Student: The target is a Streptomyces 5'-nucleotidase, and our antibody Fv covers a largely acidic helix, the loop leading into it and a neighboring strand.

The target sequence is: MTPDVWVRVNSAAFGGRMVRADTIEQVRWDRKTPQHLILTLHNGDEVHQDVRGGAPIDDMDDAEGDELAEHLVSAIARASDRPGGHILDLRRDEATGRLGWFRTPLVDKPWAE

The starting Fv is: VH: QVQLVQSGAEVKKPGSSVKVSCKASGGTFRIRTVSWVRQAPGQGLEWMGWIIFKSGKTNYAQKFQGRVIITADESSNTAYMELNSLKSEDTAVYYCAKESMIGYDFDRPIYFGALSIWGQGTMVTVSS VL: DIVLTQTPLSLPVSLGDQASISCRSSQSLVNSFGSNYLHWYLQKPGQSPKLLIYKTSRRYSGVPDRFSGSGSGTDFTLKISRVEAEDLGVYFCSQSTQDLRSTFGAGTKLELK

The two are predicted to dock like this:
Amino acid sequence: MTPDVWVRVNSAAFGGRMVRADTIEQVRWDRKTPQHLILTLHNGDEVHQDVRGGAPIDDMDDAEGDELAEHLVSAIARASDRPGGHILDLRRDEATGRLGWFRTPLVDKPWAE
Amino acid sequence: QVQLVQSGAEVKKPGSSVKVSCKASGGTFRIRTVSWVRQAPGQGLEWMGWIIFKSGKTNYAQKFQGRVIITADESSNTAYMELNSLKSEDTAVYYCAKESMIGYDFDRPIYFGALSIWGQGTMVTVSS
Amino acid sequence: DIVLTQTPLSLPVSLGDQASISCRSSQSLVNSFGSNYLHWYLQKPGQSPKLLIYKTSRRYSGVPDRFSGSGSGTDFTLKISRVEAEDLGVYFCSQSTQDLRSTFGAGTKLELK
Repeated sequence: MTPDVWVRVNSAAFGGRMVRADTIEQVRWDRKTPQHLILTLHNGDEVHQDVRGGAPIDDMDDAEGDELAEHLVSAIARASDRPGGHILDLRRDEATGRLGWFRTPLVDKPWAE
Repeated sequence: QVQLVQSGAEVKKPGSSVKVSCKASGGTFRIRTVSWVRQAPGQGLEWMGWIIFKSGKTNYAQKFQGRVIITADESSNTAYMELNSLKSEDTAVYYCAKESMIGYDFDRPIYFGALSIWGQGTMVTVSS
Repeated sequence: DIVLTQTPLSLPVSLGDQASISCRSSQSLVNSFGSNYLHWYLQKPGQSPKLLIYKTSRRYSGVPDRFSGSGSGTDFTLKISRVEAEDLGVYFCSQSTQDLRSTFGAGTKLELK
């Protein structure tokens, strides 16, 4: 059974798109381009996720950038262990201001059916 | 190129208070979480507490509970540490440092612990 | 509070030597994900501390690969494969596991023989 996990990727330069998680070969953060998280797909294509998340200034250090990349890998794994379809998108935690990957079910919400 | 710039050295009398500031400078960097650490002359490092700028939530080391007040001003990108009822043993260099939010708990991306960027330190001397 | 015990307190070396510094914790530092929140800092004379290693073994940006960290639970080690003059100073271990409250070891002074 193939998990139905999608990553919503948004970039000011390239717009938004949905990437199927099982096509992602590499996730990295590069200090030389700190505005993006870089996803390399199995065919070699690169997809960029803006990591400023609407923030006007850079507020990530290199440890936090690397941890955000690792969090996506973790979030994919955890979503794959759950039934149904899932969207992962980047959001800023209201309490801490920390960027992270949040899971939303693809299936209809109870109030939307 | 981002630096944490602290206020200047201070000389205080026992029983008084000191307030040290810590501001991010040299770029567009925004502080979200800061720790304060002190170092007495010739001694090791001693963690005092941290603050989350947005919520104002703090956590203080037991030793300083009741004497330390850490505050933040998100709009000015500045943290403050106030230490009250000063004693001669409070003579130290006081550092601020940016907390790196490392690691995540399940569906919540909140961890602290690594101090990735440090201020230059502020010498506070308490003498009678 | 968690107590960190560093050994040795002073480590005389010649340039080019391998150096090894131990940090022992009074309690396990593993979190619910199996990560150990043990960090290493270097403070050179007259300078602020600088982060070297976070989460036991992860080198911070710009840290040379001659630095490596290892360990788990209560026993942790920092190794320098070939000591250079710029490596001299005081090394501190730190933990941030219990209630997100940090503590530091007493320090290990790496100095020339």

How is each variant judged?

Tutor: Structures and outcomes are all computed, with each effect called from a prediction of the interface and nothing measured in a lab. Each variant is compared with the incumbent, the best design so far. HC and LC mark the binder's heavy and light chains, and residues without a prefix are the target's. Numbering is sequential along each chain.

Student: What happens with HC F29L and HC S100Y?

Tutor: HC F29 in CDR-H1 rests against D59, while HC S100 in CDR-H3 hydrogen-bonds to D61 and touches E64. Predicted affinity falls. No reliable pose emerges, so it is only a guess that tyrosine is too bulky for the serine's place.

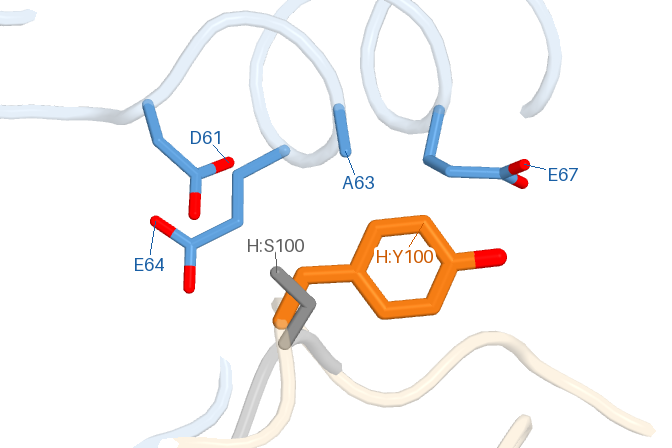
HC S100Y is shown near target D61, A63, E64 and E67, with the old side chain gray, the new one orange and target residues blue. In every panel, a dashed line is a polar contact in that particular model; the description keeps to bonds found in a majority of the models.

Student: And HC R30Q with HC G103Y?

Tutor: HC R30 grazes P56, D58 and D59, and HC G103 just reaches E67. The calculation disfavors the pair and cannot place it with confidence. Removing a positive charge beside an acidic loop may cost something, as may putting a ring where there was no side chain.

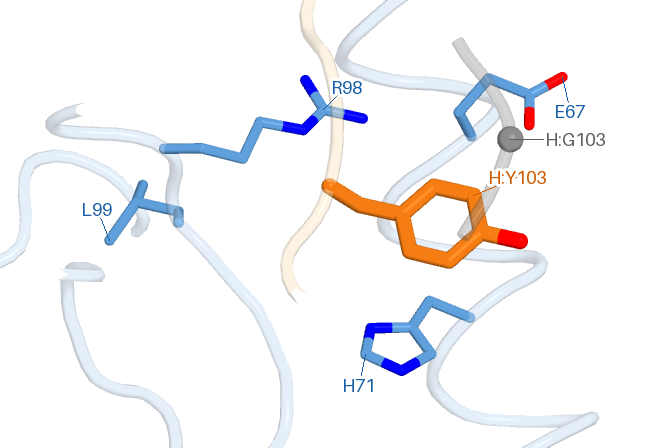
HC G103Y is overlaid on the earlier pose beside target E67, H71, R98 and L99.

Student: What about HC M101F with HC G103D?

Tutor: HC M101 lies against R98 and bonds to E64 through its backbone; HC G103 sits at the edge of E67. This variant underperforms in silico. Its pose is uncertain, though an aspartate so near the helix's glutamates could plausibly be repelled.

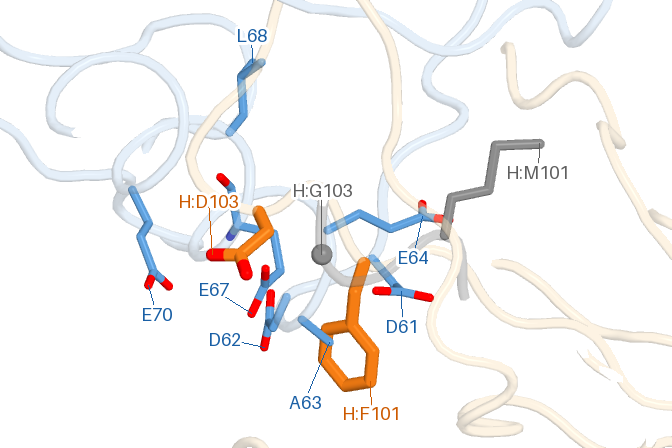
HC M101F and HC G103D are superimposed on the earlier pose near target D61, E64, E67 and E70.

Student: How do HC F106D and LC S61Y fare?

Tutor: HC F106 leans on R78, and LC S61 in CDR-L2 hydrogen-bonds to D62. Predicted affinity decreases, with no dependable structure to inspect. Either contact could be disrupted, and the two mutations cannot be separated.

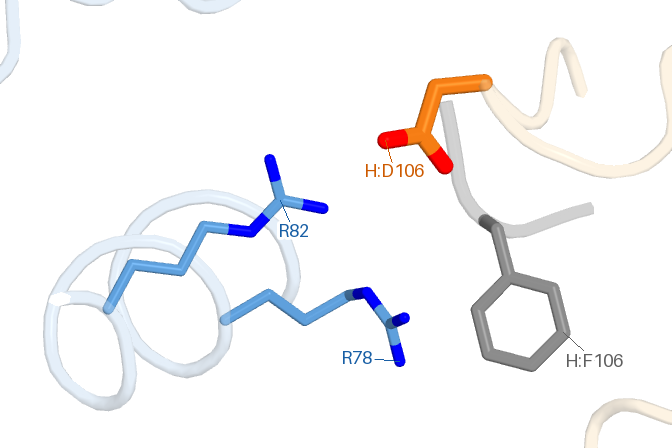
HC F106D is laid onto the earlier pose next to target R78 and R82.

Student: Suppose we combine HC I102P and HC G103R.

Tutor: HC I102 brushes A63, E67 and R98, and HC G103 brushes E67. The combination is predicted to diminish binding, and the model settles on no clear arrangement. Arginine looks suited to an acidic helix, but its bulk or the adjacent proline may distort the loop.

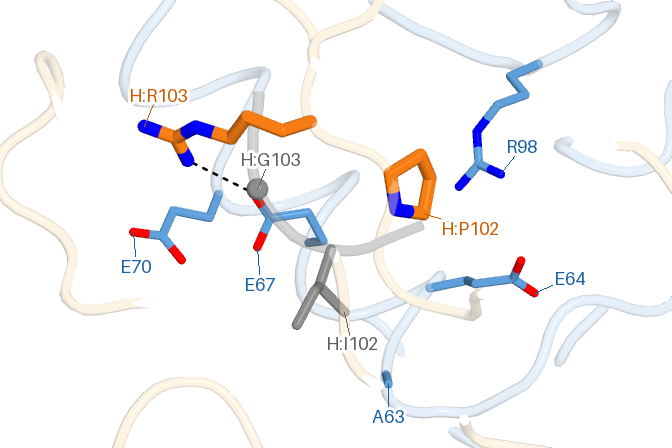
HC I102P and HC G103R appear with target A63, E64, E67, E70 and R98.

Student: What comes of HC R108N with LC R58P?

Tutor: HC R108 has no lasting target contact, whereas LC R58 forms salt bridges with E67 and E70. Predicted affinity falls. The new contacts are unclear, but proline cannot make those bridges and may also bend CDR-L2.

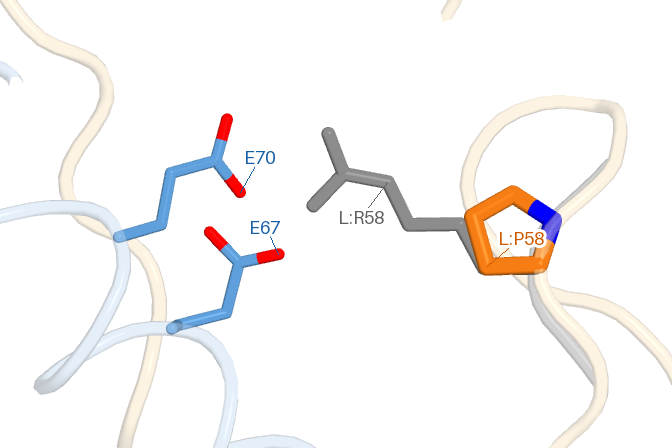
LC R58P is placed on the earlier pose by target E67 and E70.

Student: And HC F29N with LC S61K?

Tutor: HC F29 covers D59, and LC S61 bonds to D62. The variant is disfavored by the calculation, so the starting design remains the incumbent. Lysine near an aspartate sounds attractive, but without a trustworthy pose the contacts offer no explanation.

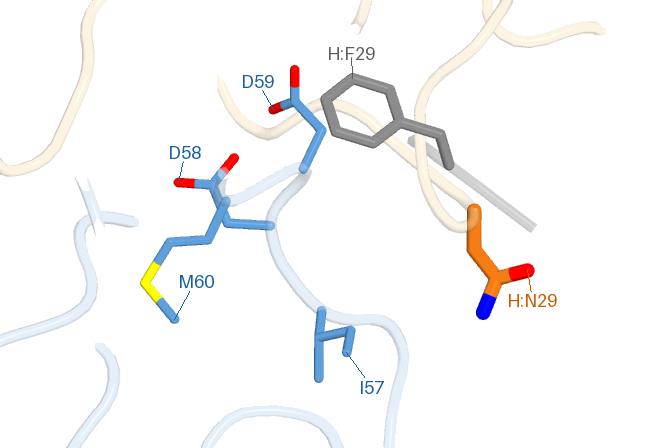
HC F29N is shown against target I57, D58, D59 and M60.

Student: What do HC I102V and HC G103P do?

Tutor: Both old residues only skim the target, HC I102 at A63, E67 and R98, and HC G103 at E67. Predicted affinity rises, and this becomes the incumbent. The HC V102 backbone now hydrogen-bonds to R98, and HC P103 nestles against E67, L68 and H71.

Nearby, HC Y104 gives up E67 and H71 and makes a backbone-to-backbone hydrogen bond with L99. HC D105 bonds to H71 and HC E99 pairs with R98, although LC R58 loses its bridge to E67. Proline probably offers a compact nonpolar surface and stiffens the loop, a combination that tyrosine, aspartate and arginine lack. The valine may share the credit.

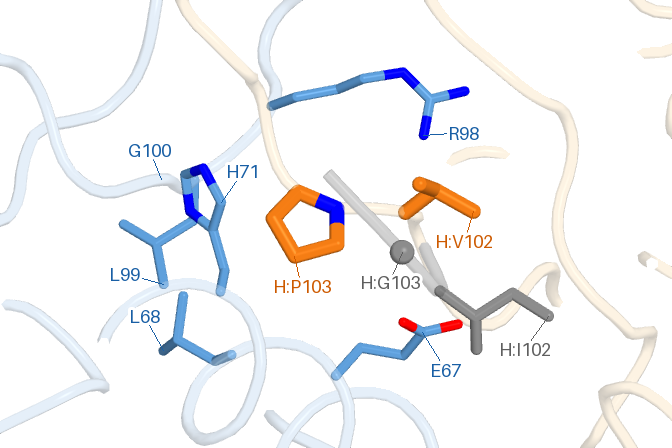
HC G103P and HC I102V are shown near target E67, L68, H71, R98 and L99, with the old binder laid onto the new pose.

Student: On that background, what about HC E99Q and HC R108Y?

Tutor: HC E99 holds that salt bridge to R98, and HC R108 still has no steady partner. The pair is predicted to boost binding and is carried forward. HC Q99 merely grazes E64, but HC Y108 lies against R78. Packing also appears between HC S100 and E64, HC S116 and D61, and LC F33 and H71, while HC M101 leaves G97.

Both mutations may relieve like-charge repulsion, one near E64 and the other near R78, and an aromatic ring makes a good surface for arginine. Together they apparently outweigh the lost bridge.

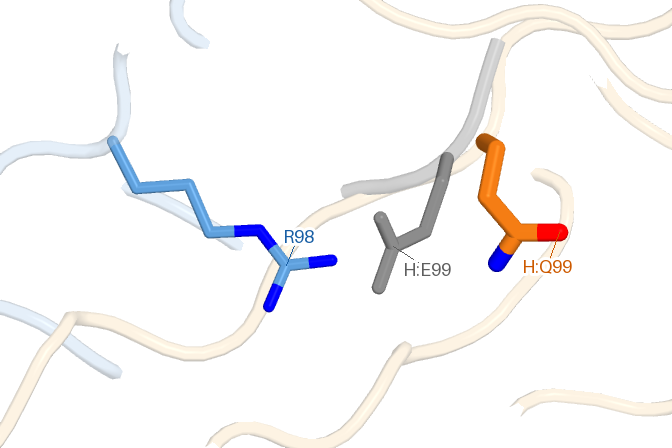
HC E99Q is shown with target R98.

Student: How about HC M101L with HC I110P?

Tutor: In the incumbent both side chains touch R98, and the HC M101 backbone bonds to E64. Predicted affinity increases, so both mutations stay. The new residues keep those contacts, and HC Y111 gains a backbone hydrogen bond to R98. Leucine is less flexible than methionine and proline restricts the backbone, so the loop may be better shaped around that arginine.

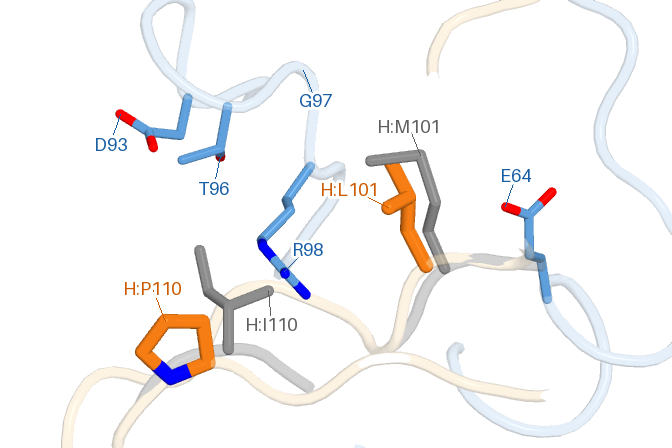
HC M101L and HC I110P appear beside target E64, T96, G97 and R98.

Student: What is the effect of HC Y111T with LC T56V?

Tutor: HC Y111 makes that backbone bond to R98, while LC T56 has no consistent contact. The calculation disfavors this variant. HC T111 hardly reaches R98, LC V56 stays off the target, HC P110 loses R98, and HC F106 loses R82. The tyrosine may brace the loop, though an indirect effect of the LC mutation is also possible.

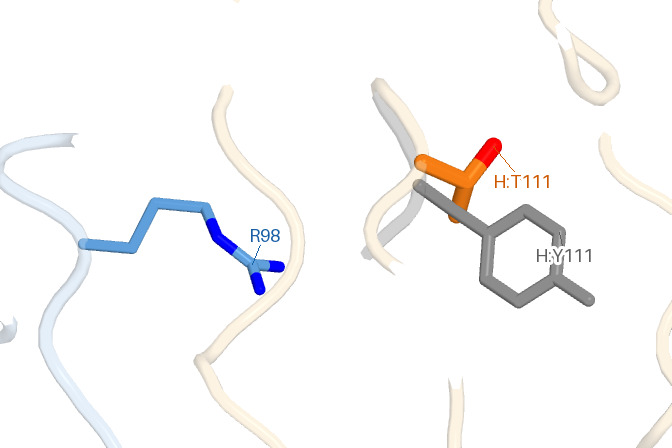
HC Y111T is drawn alongside target R98.

Student: And HC S116L with LC R58Y?

Tutor: HC S116 hydrogen-bonds to D61, and LC R58 now bridges D66 and E70. Predicted affinity decreases. HC L116 touches D61 and E64, but its side chain cannot hydrogen-bond, and LC Y58 only skims E70. D61 also loses its salt bridge to HC K98 and its bond to HC S100, while gaining a bond to LC Y60. The likely cost is that several target carboxylates end up with fewer polar partners.

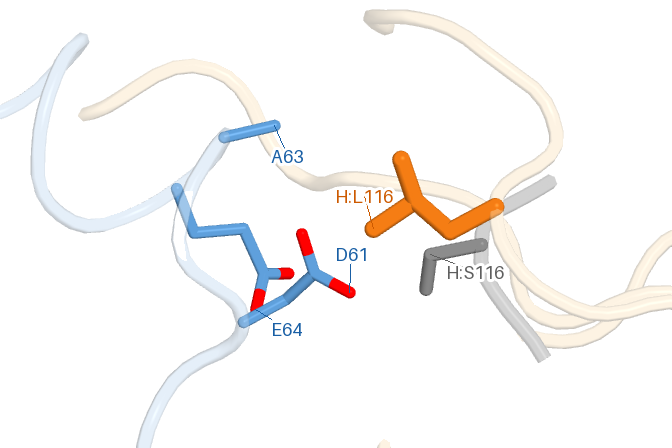
HC S116L is shown near target D61, A63 and E64.

Student: What happens with HC Y104G and LC K55R?

Tutor: HC Y104 pairs its backbone with L99 and rests on G100 and F102. LC K55 bridges E67 and E70. Predicted affinity falls sharply. HC G104 keeps only glancing contacts, HC Y111 loses its bond to R98, and LC R55 still touches E67 but bridges only E70. HC R32 picks up G97. Glycine probably removes both the packing and the backbone restraint needed along the strand, though the lost salt bridge may contribute.

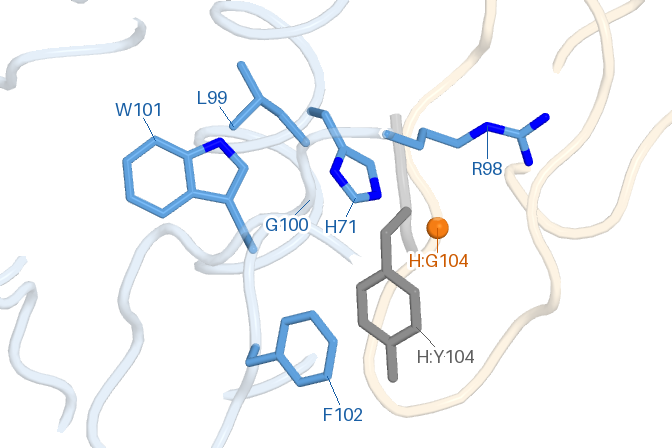
HC Y104G appears among target H71, R98, L99, G100, W101 and F102.

Student: How do HC F29S and LC Y60F compare with the incumbent?

Tutor: HC F29 sits on D59, and LC Y60 on D62 and A63. Predicted affinity is about unchanged, so the incumbent stays. HC S29 still touches D59 and adds a hydrogen bond, while LC F60 keeps both contacts. Elsewhere, HC R32 gains packing on G97 and HC K98 loses it on D61. Neither the HC ring nor the LC hydroxyl seems essential, unless their effects cancel.

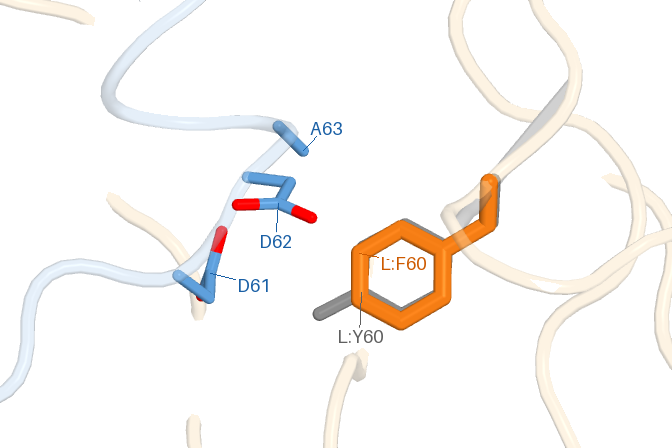
LC Y60F is shown beside target D61, D62 and A63.

Student: What about HC F106P together with HC Y111T?

Tutor: HC F106 now lies against A75, R82 and R103, and HC Y111 bonds to R98. The variant performs about level in silico and is not adopted. HC P106 has no stable contact, HC T111 scarcely meets R98, and packing is lost between HC D107 and R78 and between HC P110 and R98. The contacts do not explain this tolerance, which cautions against blaming HC Y111T alone for its earlier result.

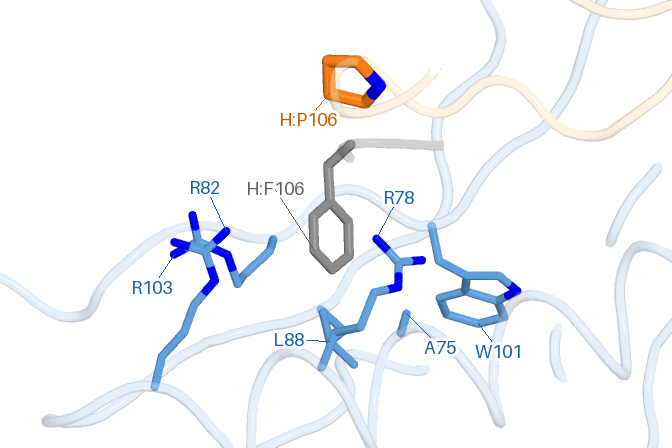
HC F106P is drawn with target A75, R78, R82 and R103.

Student: And HC S100G with HC F106M?

Tutor: HC S100 bonds to D61 and touches E64, while HC F106 contacts A75, R82 and R103. Predicted affinity holds roughly steady, and the incumbent is retained. HC G100 loses the hydrogen bond, and HC M106 settles against F102 and R103. HC D107 gains a salt bridge to R103 but stops packing against R78, and HC P110 slips off R98. Gains and losses may simply balance.

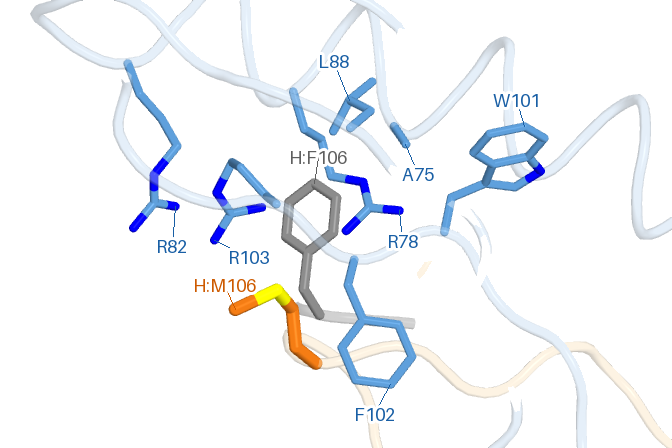
HC F106M is shown near target A75, R78, R82, F102 and R103.

Student: What do HC Y108G and LC R58M do?

Tutor: HC Y108 rests on R78, and LC R58 bridges D66 and E70. This variant underperforms in silico by a wide margin. Neither new residue keeps a steady contact. HC P110 also loses R98, LC Y54 its packing on D66, and LC S61 its bond to R31, although HC R32 and HC K54 reach G97 and E94, respectively. Releasing two separate holds on the helix probably explains the size of the drop, but their shares are unknown.

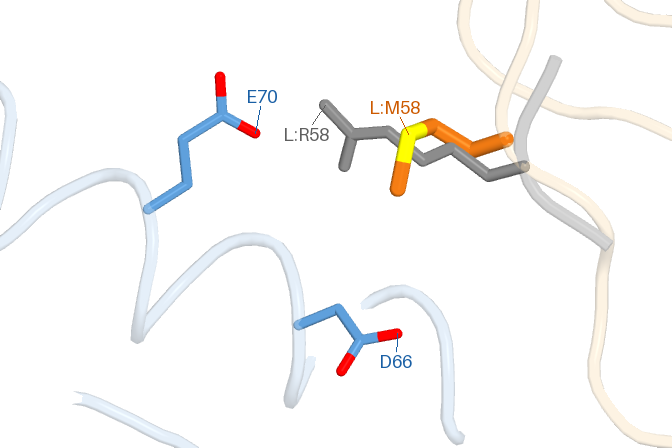
LC R58M appears with target D66 and E70.

Student: Which design comes out best overall?

Tutor: The one carrying HC E99Q, HC M101L, HC I102V, HC G103P, HC R108Y and HC I110P, all in CDR-H3. It far outperforms the start in silico, and its interface is predicted with confidence.

Its sequence is: VH: QVQLVQSGAEVKKPGSSVKVSCKASGGTFRIRTVSWVRQAPGQGLEWMGWIIFKSGKTNYAQKFQGRVIITADESSNTAYMELNSLKSEDTAVYYCAKQSLVPYDFDYPPYFGALSIWGQGTMVTVSS VL: DIVLTQTPLSLPVSLGDQASISCRSSQSLVNSFGSNYLHWYLQKPGQSPKLLIYKTSRRYSGVPDRFSGSGSGTDFTLKISRVEAEDLGVYFCSQSTQDLRSTFGAGTKLELK

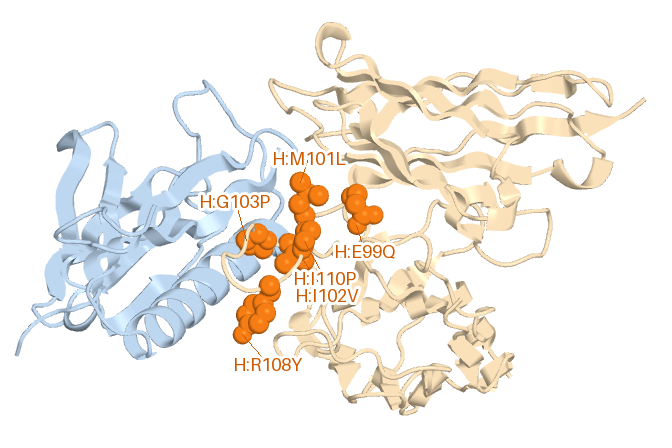
The whole final complex is shown with the target pale blue, the binder pale orange and side chains that differ from the start as orange spheres.

Student: So what does this target want from a binder?

Tutor: The predictions favor a CDR-H3 with modest nonpolar side chains and a restrained backbone. HC P103 fits against the helix, HC L101 and HC P110 flank R98, and the backbones of HC V102 and HC Y104 bond to the strand. They favor aromatic rings at HC Y104, over G100 and F102, and at HC Y108, against R78, with HC D105 and HC D107 supplying acids for the basic patch around R78.

Along the acidic stretch they favor positive or hydrogen-bonding partners: HC K98 for D61 and E64, LC K55 and LC R58 for D66, E67 and E70, and small hydroxyls at HC S116 and LC S61. HC F29, HC S100, HC F106 and LC Y60 each tolerate at least one replacement.

The predictions disfavor variants that strip HC Y104 or HC Y108 to glycine, remove the charge of LC R58, or put a bulky or charged residue at HC position 103. Because the mutations all come in pairs, each single-position preference remains an inference.